The target is a PBS lyase HEAT domain protein repeat-containing protein from Rubinisphaera.

Target sequence: MDQVQILAEELTSESVTDRRRAARLMASLDEQAAPACVQLLHAVSDADEQVRNWVCECLENLGPPRAEDRATICNLACTGEADTRFLALKVLGRLNEQAKDVASDLVARATDEQEPIVLTQLLKTMSRIAPADDETVNGCLKAHCAHADERVKSAAERLLSSRQ

Starting minibinder sequence: MSYAEEFLSALEEYARENPDEFERLREFKAENPGADPRIKFRFIRENGREFSMGVELDDLLDAYERAKQ

All structures and binding outcomes here are computational predictions, and none has been measured.

## Variant 1: Y3K + K40Y

Y3K + K40Y is predicted to diminish binding relative to the starting design. In the binder's first helix, Y3 lies against target C56, E60, D83, F86 and L87 and hydrogen-bonds to E60. Lysine reaches target N53 but gives up E60, F86 and L87. On the first strand, binder position 40 trades a salt bridge to target D30 for a hydrogen bond to E31. Either replacement could be responsible.

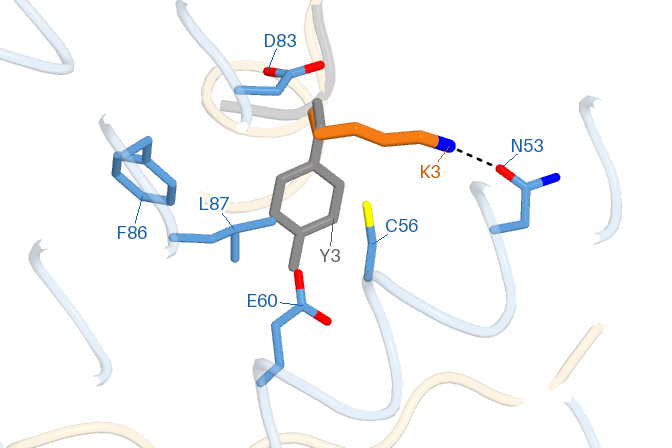
Y3K beside target C56, E60, F86 and L87, with the old side chain gray, the new one orange and target residues blue. These views use one predicted model apiece and draw its polar contacts as dashes; the text counts only contacts that most of the models share.

## Variant 2: Y3V + F51H + D62Y

Predicted affinity is lower with Y3V + F51H + D62Y. The short valine keeps only target C56 and D83. On the second strand, histidine hydrogen-bonds to target E57 but loses the phenylalanine's contacts with C56 and E60. In the third helix, D62Y removes salt bridges to target K124 and R158. Packing and charge pairing suffer together, so their costs cannot be separated.

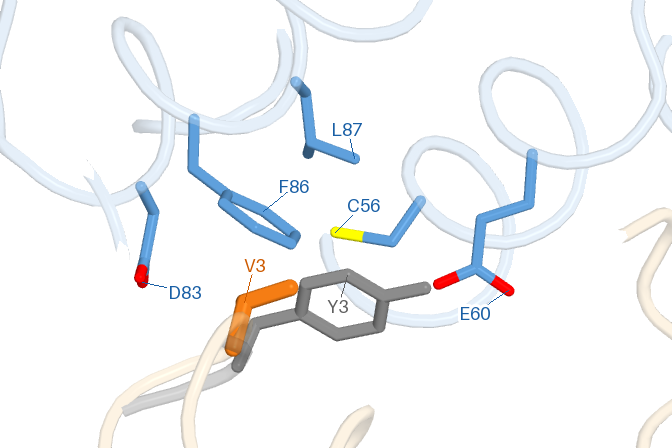
Y3V with target C56, E60, D83, F86 and L87.

## Variant 3: E12Q + E56A

E12Q + E56A leaves predicted binding about the same. The neutral glutamine drops the first helix's salt bridge to target R151, while alanine removes a second-strand glutamate that only grazes target R94 and R128. Neither acid appears essential in this setting, and the starting design remains the running best.

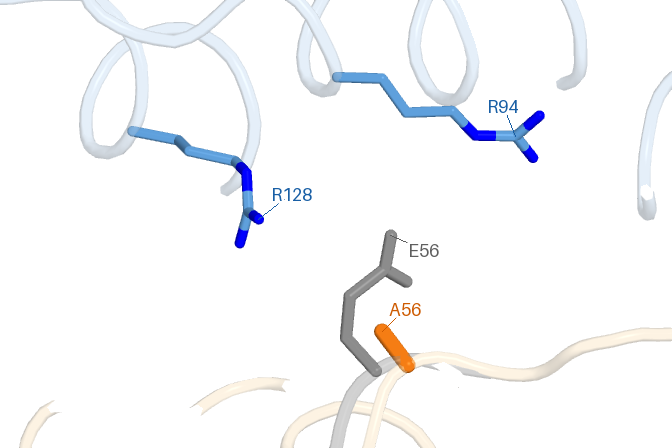
E56A near target R94 and R128.

## Variant 4: Y3L + L8E

With Y3L + L8E, the modelled interaction gets weaker. Leucine, like valine, retains target C56 and D83 but misses E60, F86 and L87. Further along the first helix, binder L8 rests against target I117 and R151, and glutamate only brushes them. It forms no salt bridge despite the basic residues nearby, so it may sacrifice nonpolar contact for little return.

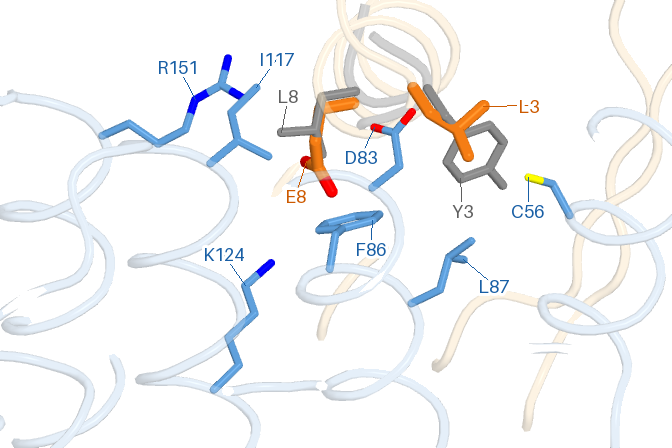
Y3L + L8E among target C56, D83, F86, I117 and R151.

## Variant 5: Y3W + R38N + S52V

Predicted affinity is essentially unchanged by Y3W + R38N + S52V. Tryptophan still covers target C56, E60 and L87, though without the F86 contact or the hydrogen bond to E60. On the first strand, asparagine loses the arginine's hydrogen bonds to the target backbone at E60 and L62. Binder position 52 holds target N61 through its main chain, which valine does too.

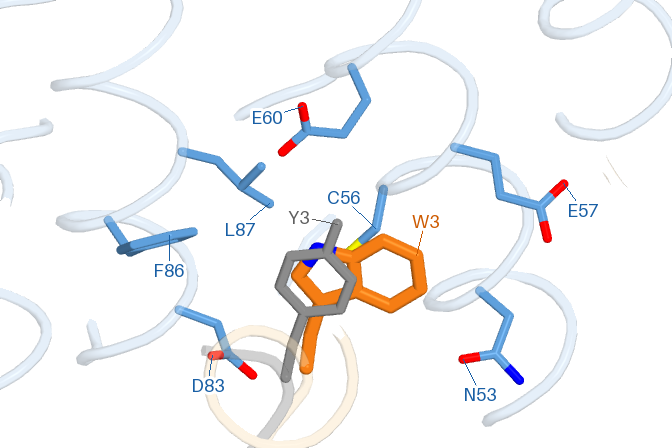
Y3W beside target C56, E60, D83, F86 and L87.

## Variant 6: N47V + D59Y + R66K

N47V + D59Y + R66K gives weaker predicted binding. In the third helix, tyrosine contacts target F86, Q121 and K124, but the aspartate's salt bridge to K124 is gone. Binder K66 still puts a positive charge near target R151, and the loop replacement N47V ends a faint contact with target E49 and N53. The lost salt bridge is a plausible cause, though it is not isolated.

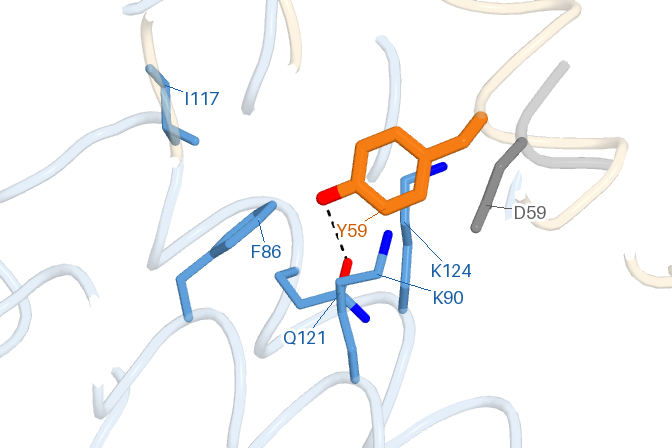
D59Y with target F86, K90, Q121 and K124.

## Variant 7: S52N + R66E

S52N + R66E is predicted to boost binding, and both replacements enter the running best. Binder R66 sits uncomfortably near target K124 and R151, all positively charged. Glutamate turns that repulsion into salt bridges with target R151 and R158. Since binder N52 simply keeps the main-chain bond to target N61, the charge reversal is the likelier explanation, although the two arrive together.

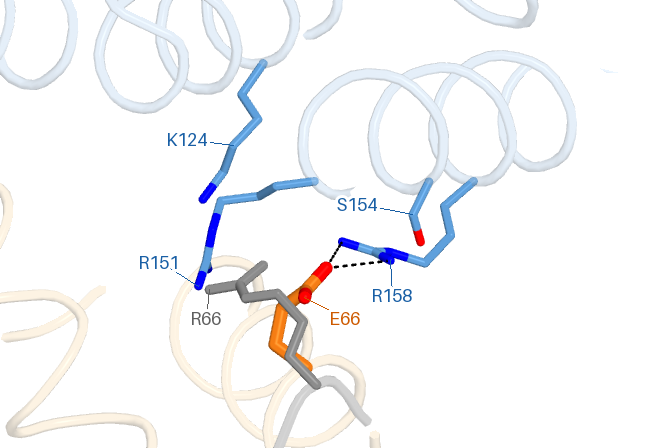
R66E facing target K124, R151, S154 and R158.

## Variant 8: Y3D + F51M

The modelled interaction holds roughly steady with Y3D + F51M, and neither replacement is kept. Aspartate retains target C56 but loses the ring's other contacts and sits near the like-charged D83. Binder F51 has no stable contact in the running best, whereas methionine meets target E57, and binder R49 now engages target W54 and E57. Gains along the strand may offset losses at the helix.

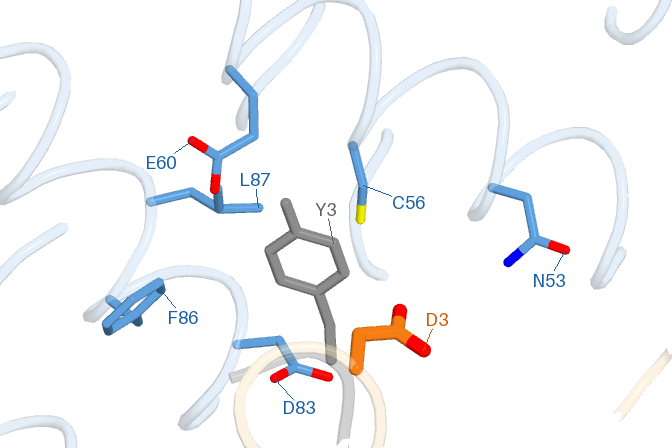
Y3D near target C56, E60, D83 and F86.

## Variant 9: R38V + K40N + E56D

For R38V + K40N + E56D, predicted affinity is lower. Binder R38 here forms a salt bridge with target E31 and hydrogen-bonds to the backbone of E60, N61 and L62, and valine does neither. K40N and E56D break salt bridges to target D30 and R94, respectively. All the new strand side chains are shorter, and the combined loss of polar contacts probably accounts for the decline.

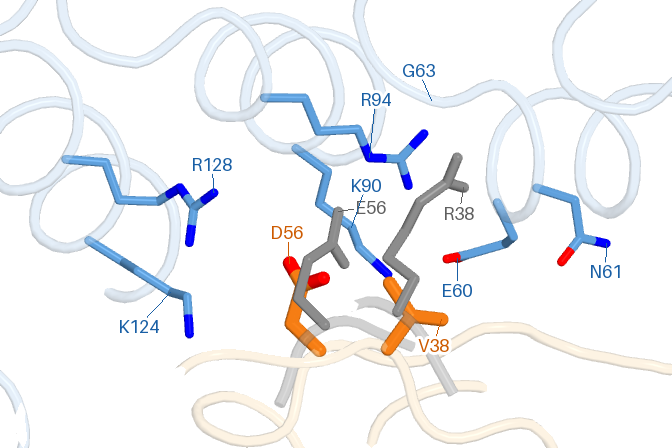
R38V + E56D with target E60, N61, R94 and R128.

## Variant 10: N47S + F51L

Predicted binding is much stronger with N47S + F51L, which becomes the running best. Neither old side chain has a stable partner. Now the loop serine hydrogen-bonds to target E49, and leucine settles against target N53 and E57. Binder N52 adds a main-chain bond to target E57, and binder L8 and R49 reach target F86 and W54, respectively. The pair seems to seat the strand better along the target helix, despite losing binder K40's salt bridge to target D30.

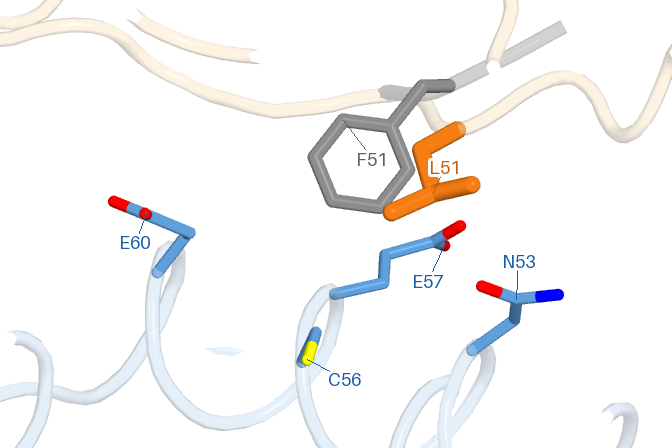
F51L against target N53, C56, E57 and E60.

## Variant 11: R49S + L51R

R49S + L51R is predicted to diminish binding sharply. On the second strand, serine abandons target N53 and W54. The new arginine touches W54 and forms a salt bridge with target E57, but loses N53. The hydrogen bonds from binder S47 to target E49 and binder N52 to target E57 also disappear, suggesting that strand fit matters more than an added charge pair.

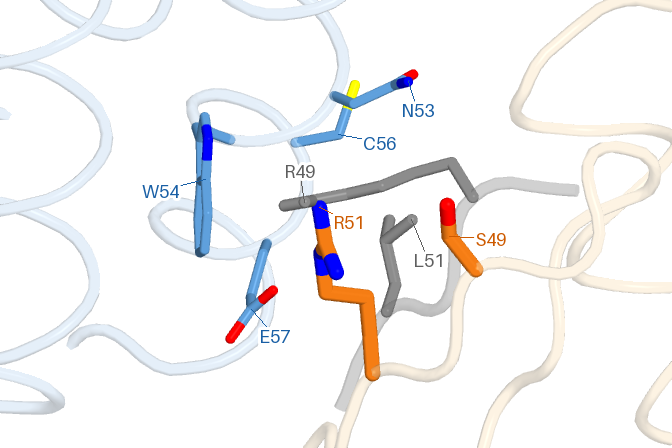
R49S + L51R alongside target N53, W54 and E57.

## Variant 12: S2Y + A4P

The modelled interaction gets far weaker with S2Y + A4P. Tyrosine, just before the first helix, gains contact with target A82. Proline still touches target F86, but the main-chain hydrogen bonds from binder positions 3 and 4 to target D83 both vanish. Proline has no amide hydrogen to donate, which likely undermines this anchor at the start of the helix.

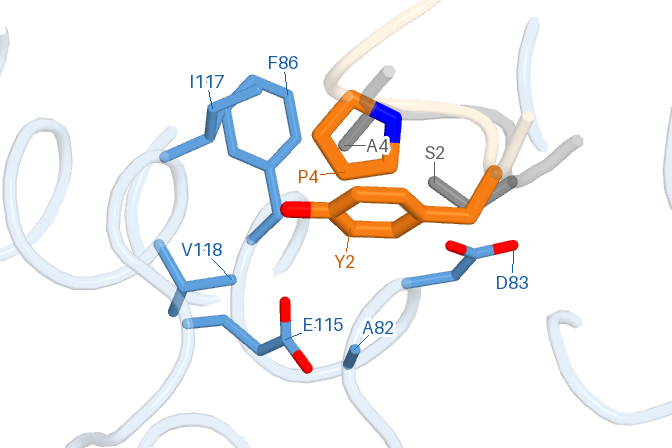
S2Y + A4P near target A82, D83 and F86.

## Variant 13: A4I + E5Q + R45Q

A4I + E5Q + R45Q has much lower predicted affinity. Isoleucine keeps the main-chain bond to target D83 and adds A82 and I117, but binder L8 loses target F86, as though the bulk displaces the helix. E5Q gives up contact with target I117, and R45Q, on the first strand, loses a hydrogen bond to target N53. Binder S47 and L51 also shed contacts, so the damage is widespread.

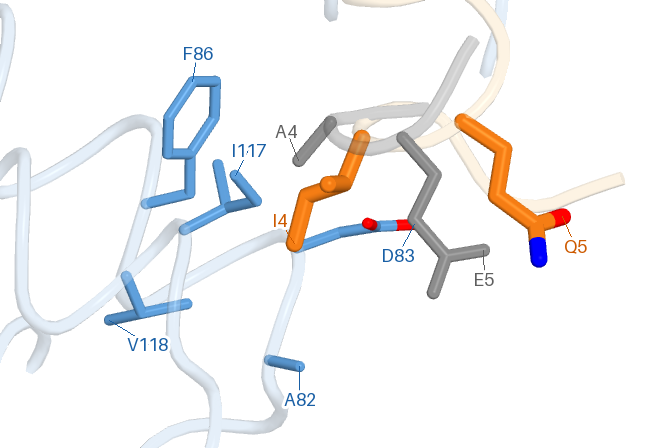
A4I + E5Q with target A82, D83, F86 and I117.

## Variant 14: Y14E + R49A + Q69R

Predicted affinity is higher with Y14E + R49A + Q69R, and all three replacements join the running best. The C-terminal arginine gains contact with target E150, a suitable neighbor for a positive side chain. Binder position 14, in the first helix, has no stable target contact before or after, and R49A gives up target W54 and only skims N53. These contacts do not clearly explain the gain.

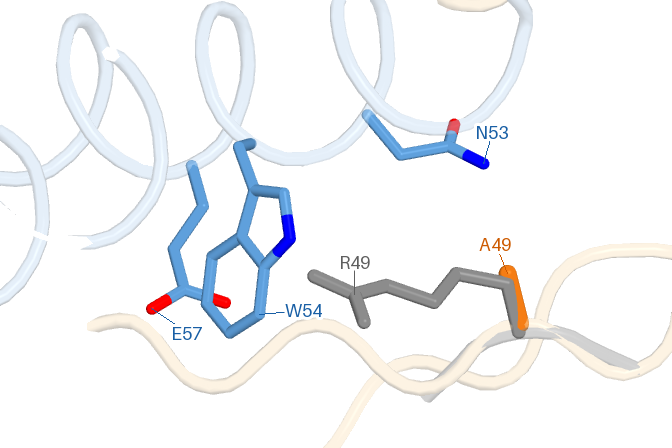
R49A beside target N53, W54 and E57.

## Variant 15: A49G + M53L + G54L

A49G + M53L + G54L makes little difference to predicted binding and is not carried forward. Along the second strand, binder L53 adds target E57 to the methionine's E60 contact. Binder L54 leans on target D30 and N61 while preserving the main-chain bond to N61, but binder R38 loses its packing there. Glycine, like alanine, hardly reaches target N53.

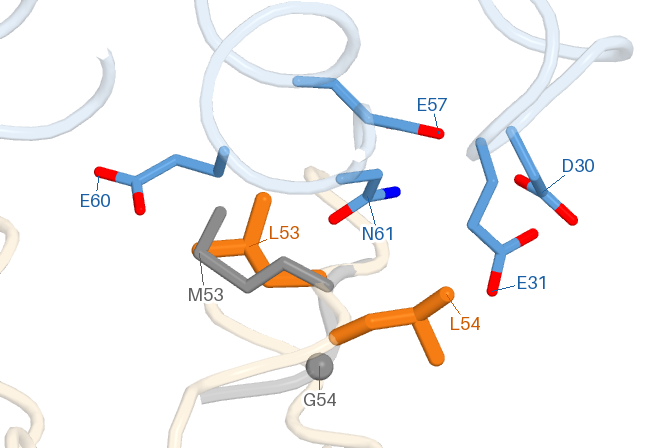
M53L + G54L with target D30, E57, E60 and N61.

## Variant 16: A4S + E56S

With A4S + E56S, predicted binding is far weaker. The binder cannot be placed reliably on the target, so its new contacts are unknown. In the running best, binder A4 nestles against target F86, and binder E56 forms a salt bridge with target R128. A hydroxyl beside that ring, the missing charge, or both could be at fault.

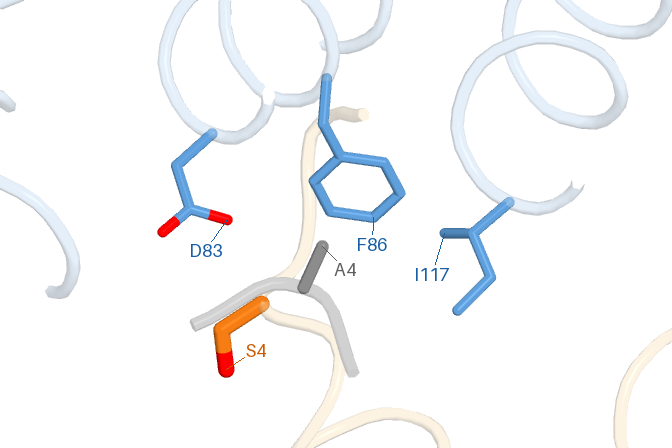
A4S laid onto the earlier design's pose, near target D83, F86 and I117.

## Variant 17: A4V + A49K

A4V + A49K is predicted to diminish binding greatly. Valine keeps target D83 and F86 and reaches I117, but binder E5 loses I117 and binder L8 loses F86. This echoes the isoleucine variant and suggests that a branched side chain crowds out its neighbors. Lysine restores strand contact with target N53 and W54, and its share of the outcome is unresolved.

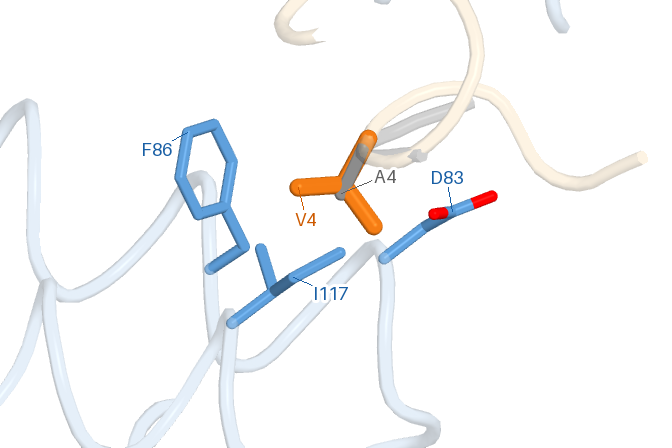
A4V against target D83, F86 and I117.

## Variant 18: M53L + G54L

Predicted affinity stays about level with M53L + G54L, so the running best stands. The leucines again add contacts with target E57, D30 and N61. Binder D59 again pairs with target K90 while approaching the like-charged E60, so gains and costs may cancel. The match with variant 15 implies that A49G matters little.

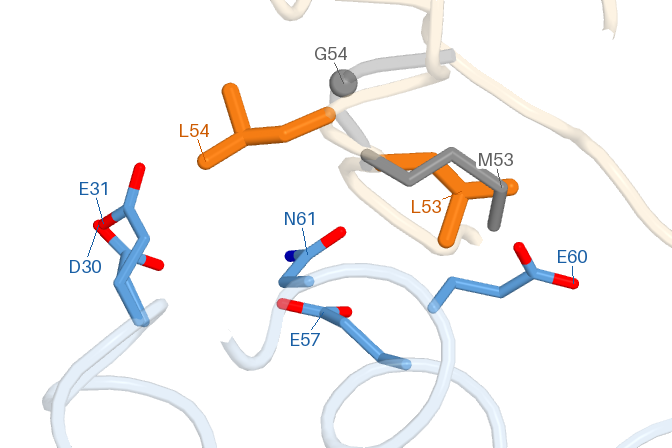
M53L + G54L near target D30, E31, E57, E60 and N61.

## The final design and the target's preferences

The best design overall is variant 14, which carries Y14E + N47S + R49A + F51L + S52N + R66E + Q69R. Its predicted binding is much stronger than that of the start, and its interface is modelled with confidence.

Final sequence: MSYAEEFLSALEEEARENPDEFERLREFKAENPGADPRIKFRFIRESGAELNMGVELDDLLDAYEEAKR

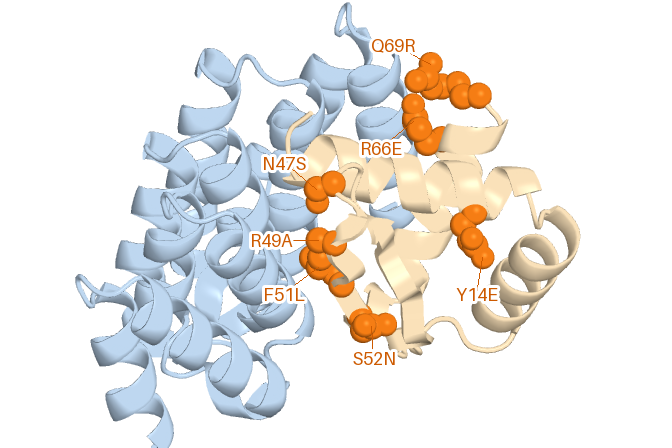
The final complex, with the target pale blue, the binder pale orange and side chains that differ from the start as orange spheres.

In the binder's first helix, the predictions favor A4, with its backbone amide free to bond to target D83, and hydrophobic F7 and L8 over the target's F86 and I117 patch. Every variant with proline, serine, valine or isoleucine at position 4 fares far worse, though each carries other replacements. Tyrosine at binder position 3 spans target C56, E60, F86 and L87. Tryptophan and even aspartate are tolerated in particular combinations, but neither brings a gain.

Along the binder's strands and their connecting loop, the predictions favor a small polar S47 near target E49 together with an aliphatic L51 against target N53 and E57. Binder positions 52 and 54 bond through the main chain and accept different side chains, while R38 and R45 supply long hydrogen-bond donors. Arginine at position 51 and shortening several charged strand residues at once both look risky.

Opposite the target's basic K124, R128 and R151, the predictions favor acids, notably binder E56, D59, D62 and E66, over positive charges or tyrosines. Extra bulk alone brings no predicted benefit, and is best avoided where it disturbs the first helix or the strand's hydrogen bonds.